User: How can an antibody grip a surface of small hydrophobic side chains, glycine-rich loops and scattered charges? The target is Fe2+ transport system protein A from Methylacidiphilum.

Target: MTEEKKGRAERKTAISLAEAGIGSIFYVHSIEGSAVECHRLRELGFCEKAEVVKLAHGAMTVCLVCGSKLGLNKGLAKRIFVTSAKKDSAL

Starting Fv: VH: QVQLVQSGAEVKKPGASVKVSCKASGYTFRVDFMNWVRQAPGQGLEWMGEIYWSKGKPYYDEKFQGRVTMTRDTSISTAYMELSRLRSDDTAVYYCARQIYVPNQEYIYWGQGTTVTVSS VL: DIQMTQSPSFLSASVGDRVTITCRASQSILSNLAWYQQKPEKAPKRLIYKASSLESGVPSRFSGSGSGTEFTLTISSLQPEDFATYYCQQRSSGTWTFGQGTKLEIK

In silico complex, binder last:
């Protein structure tokens, strides 16, 4: 019950990186995808609570993660979920 | 407001190095890149690279890889661009350009430029 | 790498004229394009970002249009202070590439 409500609240506050606005600092909440895809994204720096900034929109999402600029296709950007505050990811 | 003040003009011989400084004033920003752009006499603008202020991590244009070093010193709010093994075609005005991201907005501020002359 | 080609390289026009400068990208950059004005011995000044968004303090006679690979800067009624060189700039891949410039002279 409490854990279920926390899970719903966390999902409701997270948005995909594809939906995120440019210039704000976000924090990685979760990643959706196959085990291989998730492993790859974590190796690129998309681990829980990692800082992410979106720098450009479009078919290619340009973002800053772990001090590196990365281009992500739209499909990958839709699978990375972020929150606007650190505390939201640590509920 | 944000201001960028660059070091003074320099005259160098071929084979030497030059280190141009760019002191930033104004507010501190979390997402902040210092870019370096040069302009040879009568020519266009040429991007050399950038440094991510927070981490001090540079990215260089391939043309300058191996000759350029970009660094910064957070304690004095100053970025540096060093170009080595200078040749006459490195004669140019060198600009720093600060690129700042805030929510839904991006700002760019330019230094006044530093003239570097490479003469035999 | 993305290459940017401006045309024309040189333009002479009279006060009051409508002036158009074009910029072509070698591949789609969507709307990740800026226009700069540079006067002699001065740093560049950004006029337009995101292809069509006007910078604060830039006169409304300046406008930008286009997306993908073709972009246009228009000055609707040329003023004496618009004498300058104009550059387009792409930032689609996290790096900067400038067009070669268009020098605008007032007759």

Expert: It must fit the nonpolar patches while satisfying the polar groups it buries. All structures and outcomes here are computed, not measured. HC and LC mark the binder's heavy and light chains, each numbered sequentially; unprefixed residues belong to the target.

User: HC V102 grazes I22 and G23. How does binding shift, if at all, with HC V102->N?

Expert: It shifts downward in the prediction, so the start remains the incumbent. No reliable pose emerges, but an amide may suit this loop less than a nonpolar side chain.

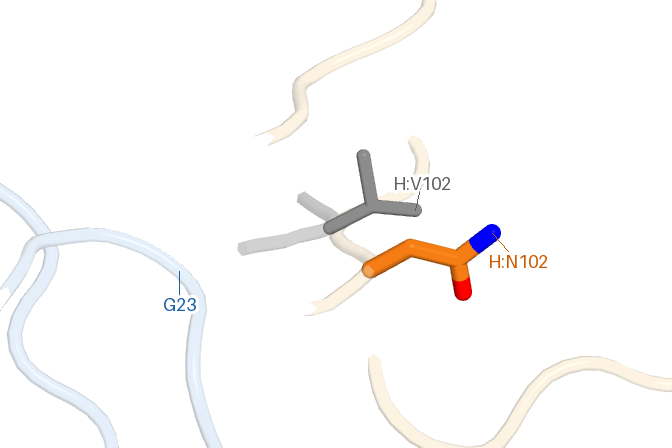
HC V102->N beside G23, with the old side chain gray, the new one orange and the target blue. In every panel, a dashed line is a polar contact in that particular model; the description keeps to bonds found in a majority of the models.

User: HC N104 shares a backbone hydrogen bond with I22. What is expected of HC N104->G?

Expert: Binding is likely impaired, and the pose is uncertain. Glycine retains the bonding atoms, but may loosen the CDR-H3 loop that positions them.

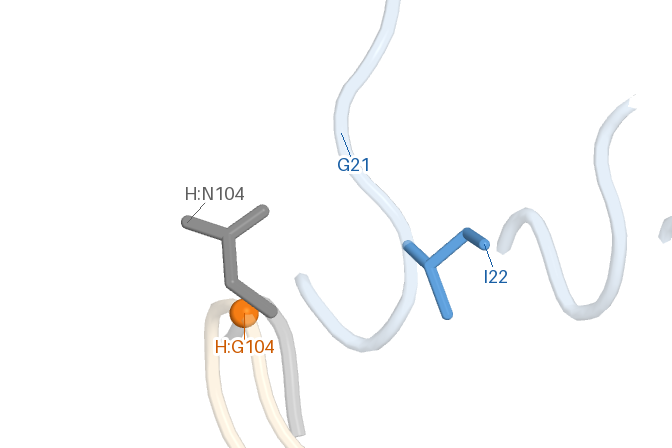
HC N104->G near G21 and I22.

User: HC Y101 rests against I22, G23 and L55, LC L30 meets G58, and LC S92 brushes V62. Does HC Y101->L + LC L30->S + LC S92->L weaken binding?

Expert: Yes, it is predicted to, leaving no dependable pose. Smaller side chains at HC 101 and LC 30 may sacrifice packing, though the effects cannot be separated.

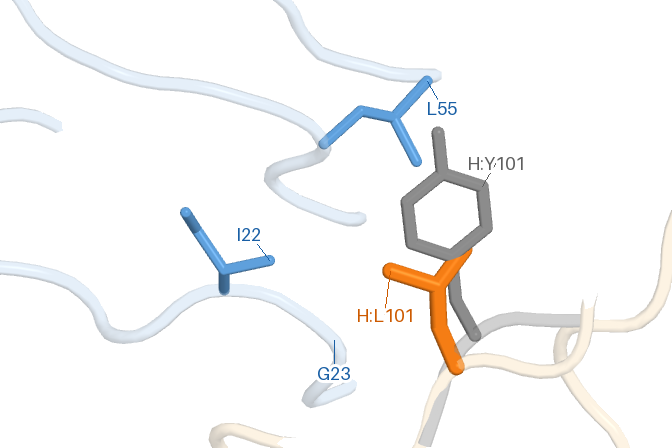
HC Y101->L with I22, G23 and L55.

User: Classify binding with HC Y101->H alone, at that same patch, as increased, decreased or unchanged.

Expert: Decreased, as modelled, with the placement unresolved. Histidine's smaller, more polar ring probably covers the hydrophobic patch less well.

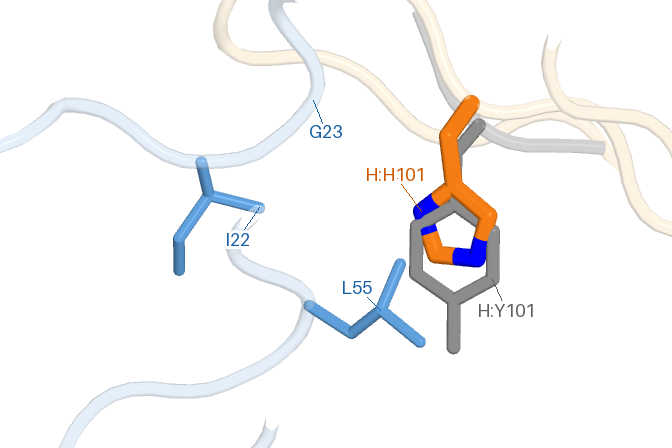
HC Y101->H with I22, G23 and L55.

User: LC N32 only skims A56 and H57. Which way, if any, does LC N32->E move binding?

Expert: Sharply upward in the prediction, making this design the incumbent. The CDR-L1 glutamate lies against both strand residues and hydrogen-bonds to the H57 backbone, while LC S92 gains contact with G58. Its extra length plausibly reaches a backbone partner that asparagine cannot.

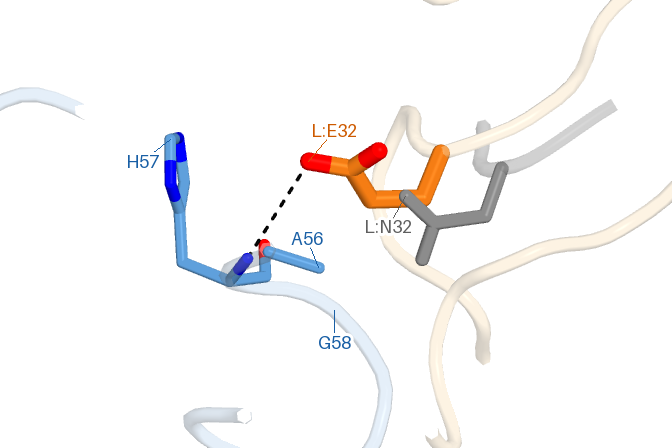
LC N32->E with A56, H57 and G58.

User: HC P103 lightly touches I22, G23 and S24. Report the expected outcome of HC P103->R.

Expert: Likely much impaired relative to the incumbent, with no trustworthy pose. Proline may hold CDR-H3 in shape, and a bulky charge may fit poorly here.

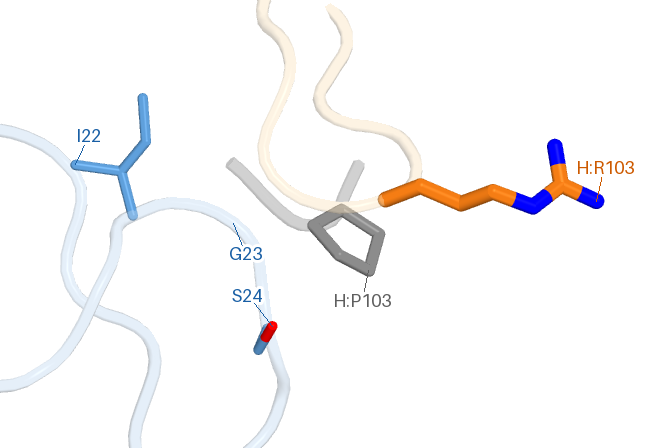
HC P103->R, laid onto the earlier design's pose, with I22, G23 and S24.

User: HC R30 contacts I25 and forms a salt bridge with E51, HC Y101 leans on L55, and LC I29 grazes G58 and A59. Does HC R30->Y + HC Y101->A + LC I29->L weaken binding?

Expert: Yes, predicted binding falls. HC Y30 covers I25, E51 and V53 and hydrogen-bonds to E51, LC L29 stays peripheral, and HC A101 loses steady contact. Uncovering L55 is a plausible cost, consistent with the histidine result, but this design does not isolate it.

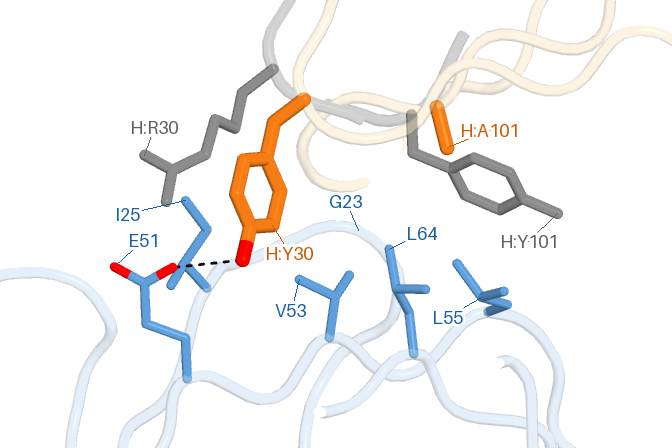
HC R30->Y + HC Y101->A with target residues including I25, E51, V53 and L55.

User: Returning to the proline beside I22, G23 and S24, how would you classify binding with HC P103->E?

Expert: Greatly decreased in the model, without a settled pose. Since both charges fare badly, lost rigidity or added bulk seems likelier than repulsion of one particular charge.

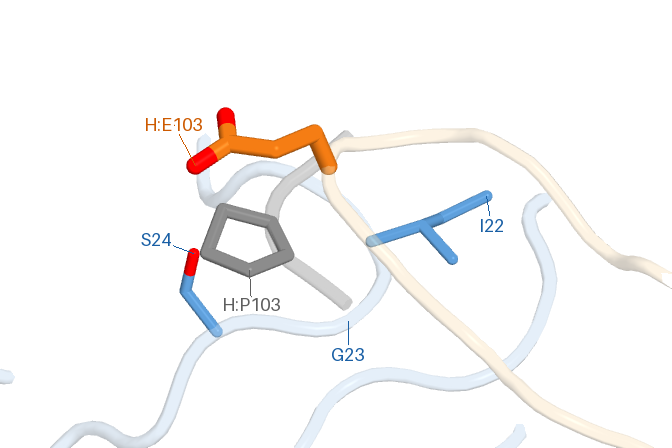
HC P103->E with I22, G23 and S24.

User: HC K57 hydrogen-bonds to S68, HC P103 borders the same loop, and LC Q27 brushes A59. Does binding shift with HC K57->N + HC P103->T + LC Q27->L?

Expert: The computed shift is downward. HC N57 bonds to the G67 backbone instead, HC T103 keeps proline's faint contacts, and LC L27 has no stable partner. Losing proline may again matter, though the other changes could contribute.

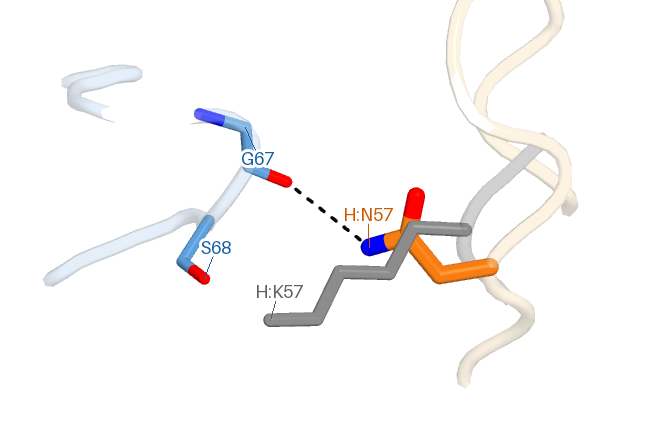
HC K57->N with G67 and S68.

User: LC S28 has a glancing contact with A59. What is the expected outcome of LC S28->G?

Expert: Likely comparable, so the incumbent stays. Glycine still skims A59, suggesting the hydroxyl adds little. Elsewhere, HC K55 settles against G67 without evident benefit.

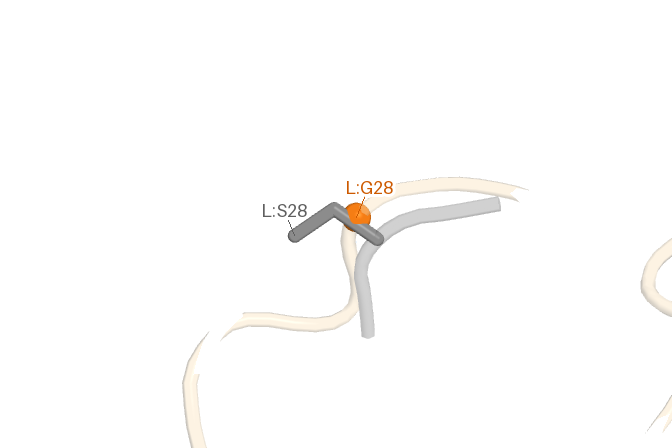
LC S28->G, with no target residue close enough to draw.

User: LC K50 grazes I22, LC S93 grazes V62, and the LC G94 backbone hydrogen-bonds to K69. Does LC K50->Y + LC S93->G + LC G94->M weaken binding?

Expert: No, predicted binding strengthens, and all three changes enter the incumbent. LC Y50 sits against I22, LC G93 skims M60 and V62, and LC M94 trades the hydrogen bond for packing along K69 and L70. HC E50 also nestles against K69. Added nonpolar contact may explain the gain, but no single change can be credited.

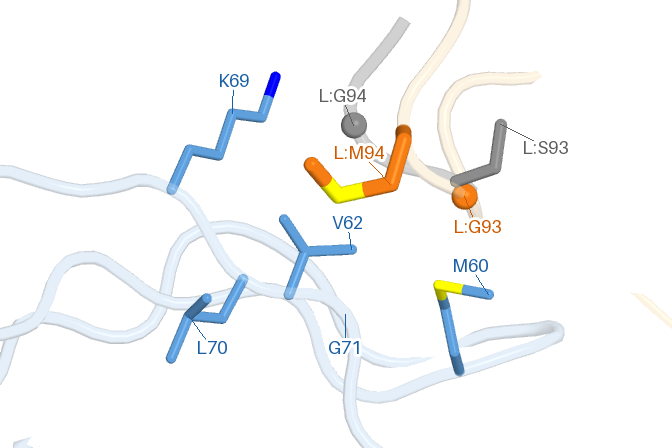
LC G94->M + LC S93->G with M60, V62, K69, L70 and G71.

User: HC R30 still meets I25 and pairs with E51. Classify the effect of HC R30->S.

Expert: Essentially unchanged in the prediction, and the incumbent keeps arginine. Serine makes no lasting contact, so the salt bridge seems to add little, perhaps because water competes for both charges.

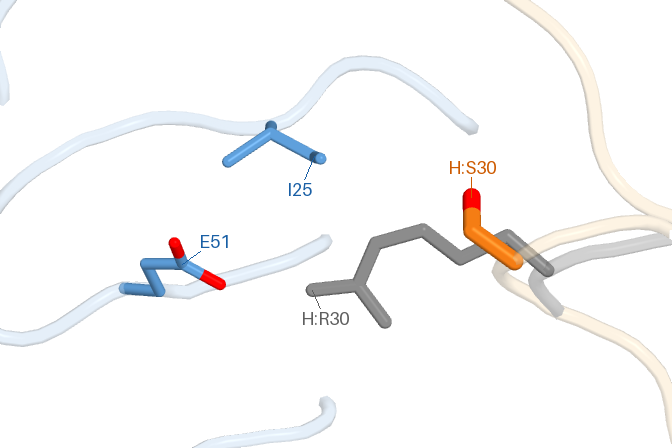
HC R30->S with I25 and E51.

User: LC T95 has no steady target contact. How does binding shift, if at all, with LC T95->K?

Expert: It shows no clear predicted shift, so threonine stays. Lysine also finds no partner, which probably explains the indifference.

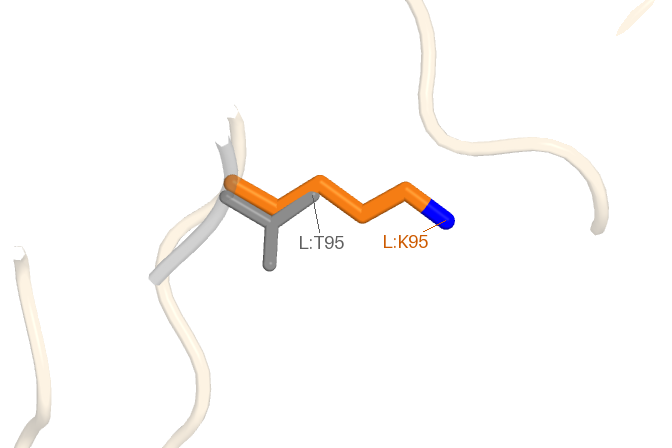
LC T95->K, with no target residue near enough to show.

User: LC G93 only brushes M60 and V62. Report the expected outcome of LC G93->T.

Expert: Likely improved, and this design becomes the incumbent. Threonine presses against M60, plausibly filling space that glycine leaves between CDR-L3 and the target loop.

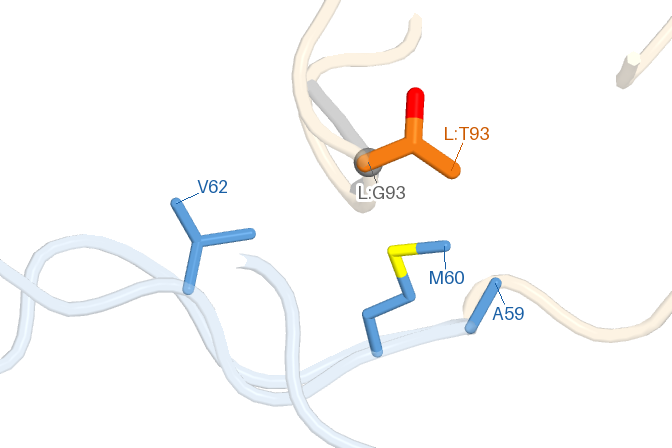
LC G93->T with A59, M60 and V62.

User: HC Y52 contacts L64 and G67, HC K57 bonds to S68, and HC Y101 covers G23 and L55. Does HC Y52->W + HC K57->R + HC Y101->R weaken binding?

Expert: Yes, according to the prediction, so the incumbent stands. HC W52 additionally reaches S68, HC R57 adds a hydrogen bond to the G67 backbone, and HC R101 spans I22, G23 and L55, bonding to the L55 backbone. These contacts do not explain the loss. Burying charge beside L55 might be costly, but that change is not isolated.

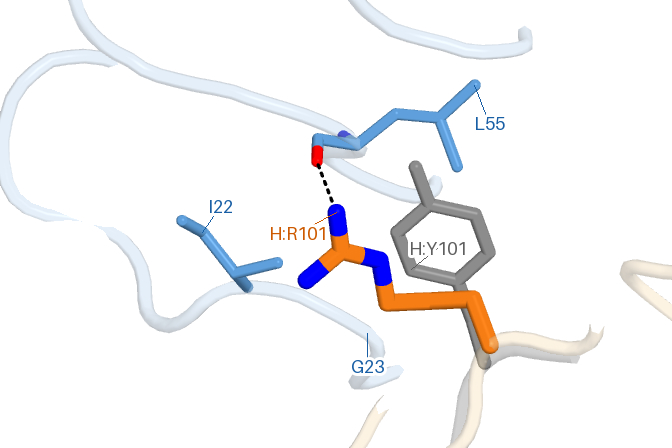
HC Y101->R with I22, G23 and L55.

User: Which design ranks highest overall?

Expert: The one carrying LC N32->E + LC K50->Y + LC S93->T + LC G94->M relative to the start. Its predicted binding is far better, with a confidently modelled interface.

Sequence: VH: QVQLVQSGAEVKKPGASVKVSCKASGYTFRVDFMNWVRQAPGQGLEWMGEIYWSKGKPYYDEKFQGRVTMTRDTSISTAYMELSRLRSDDTAVYYCARQIYVPNQEYIYWGQGTTVTVSS VL: DIQMTQSPSFLSASVGDRVTITCRASQSILSELAWYQQKPEKAPKRLIYYASSLESGVPSRFSGSGSGTEFTLTISSLQPEDFATYYCQQRSTMTWTFGQGTKLEIK

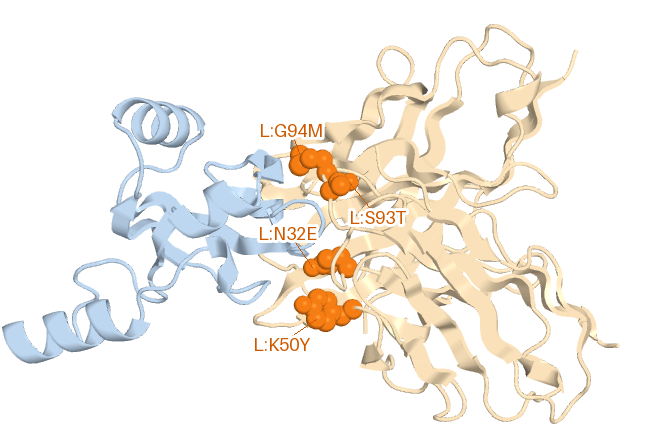
The whole complex, with the target pale blue, the binder pale orange and side chains differing from the start as orange spheres.

User: What does this target want from a binder?

Expert: The predictions favor close packing combined with hydrogen bonds to the target's backbone. The clearest preferences are glutamate at LC 32, reaching the H57 backbone, and threonine at LC 93, against M60. LC Y50 and LC M94 have support only as part of a group, with methionine lying along K69 to G71. LC L30 meets H57, G58 and K74, while LC S92 bonds to the A59 and M60 backbone.

On the heavy chain, they favor keeping HC Y101 over L55, followed by nonpolar HC V102, rigid HC P103 and backbone-bonded HC N104. HC V31, HC F33 and HC Y52 cover the hydrophobic strands around L64, HC E50 pairs with K69, and HC K57 bonds to S68, though none is varied alone. HC 30, LC 28 and LC 95 tolerate the single changes tried. The predictions argue against charge at HC 103, glycine at HC 104, asparagine at HC 102 and giving up the tyrosine at HC 101.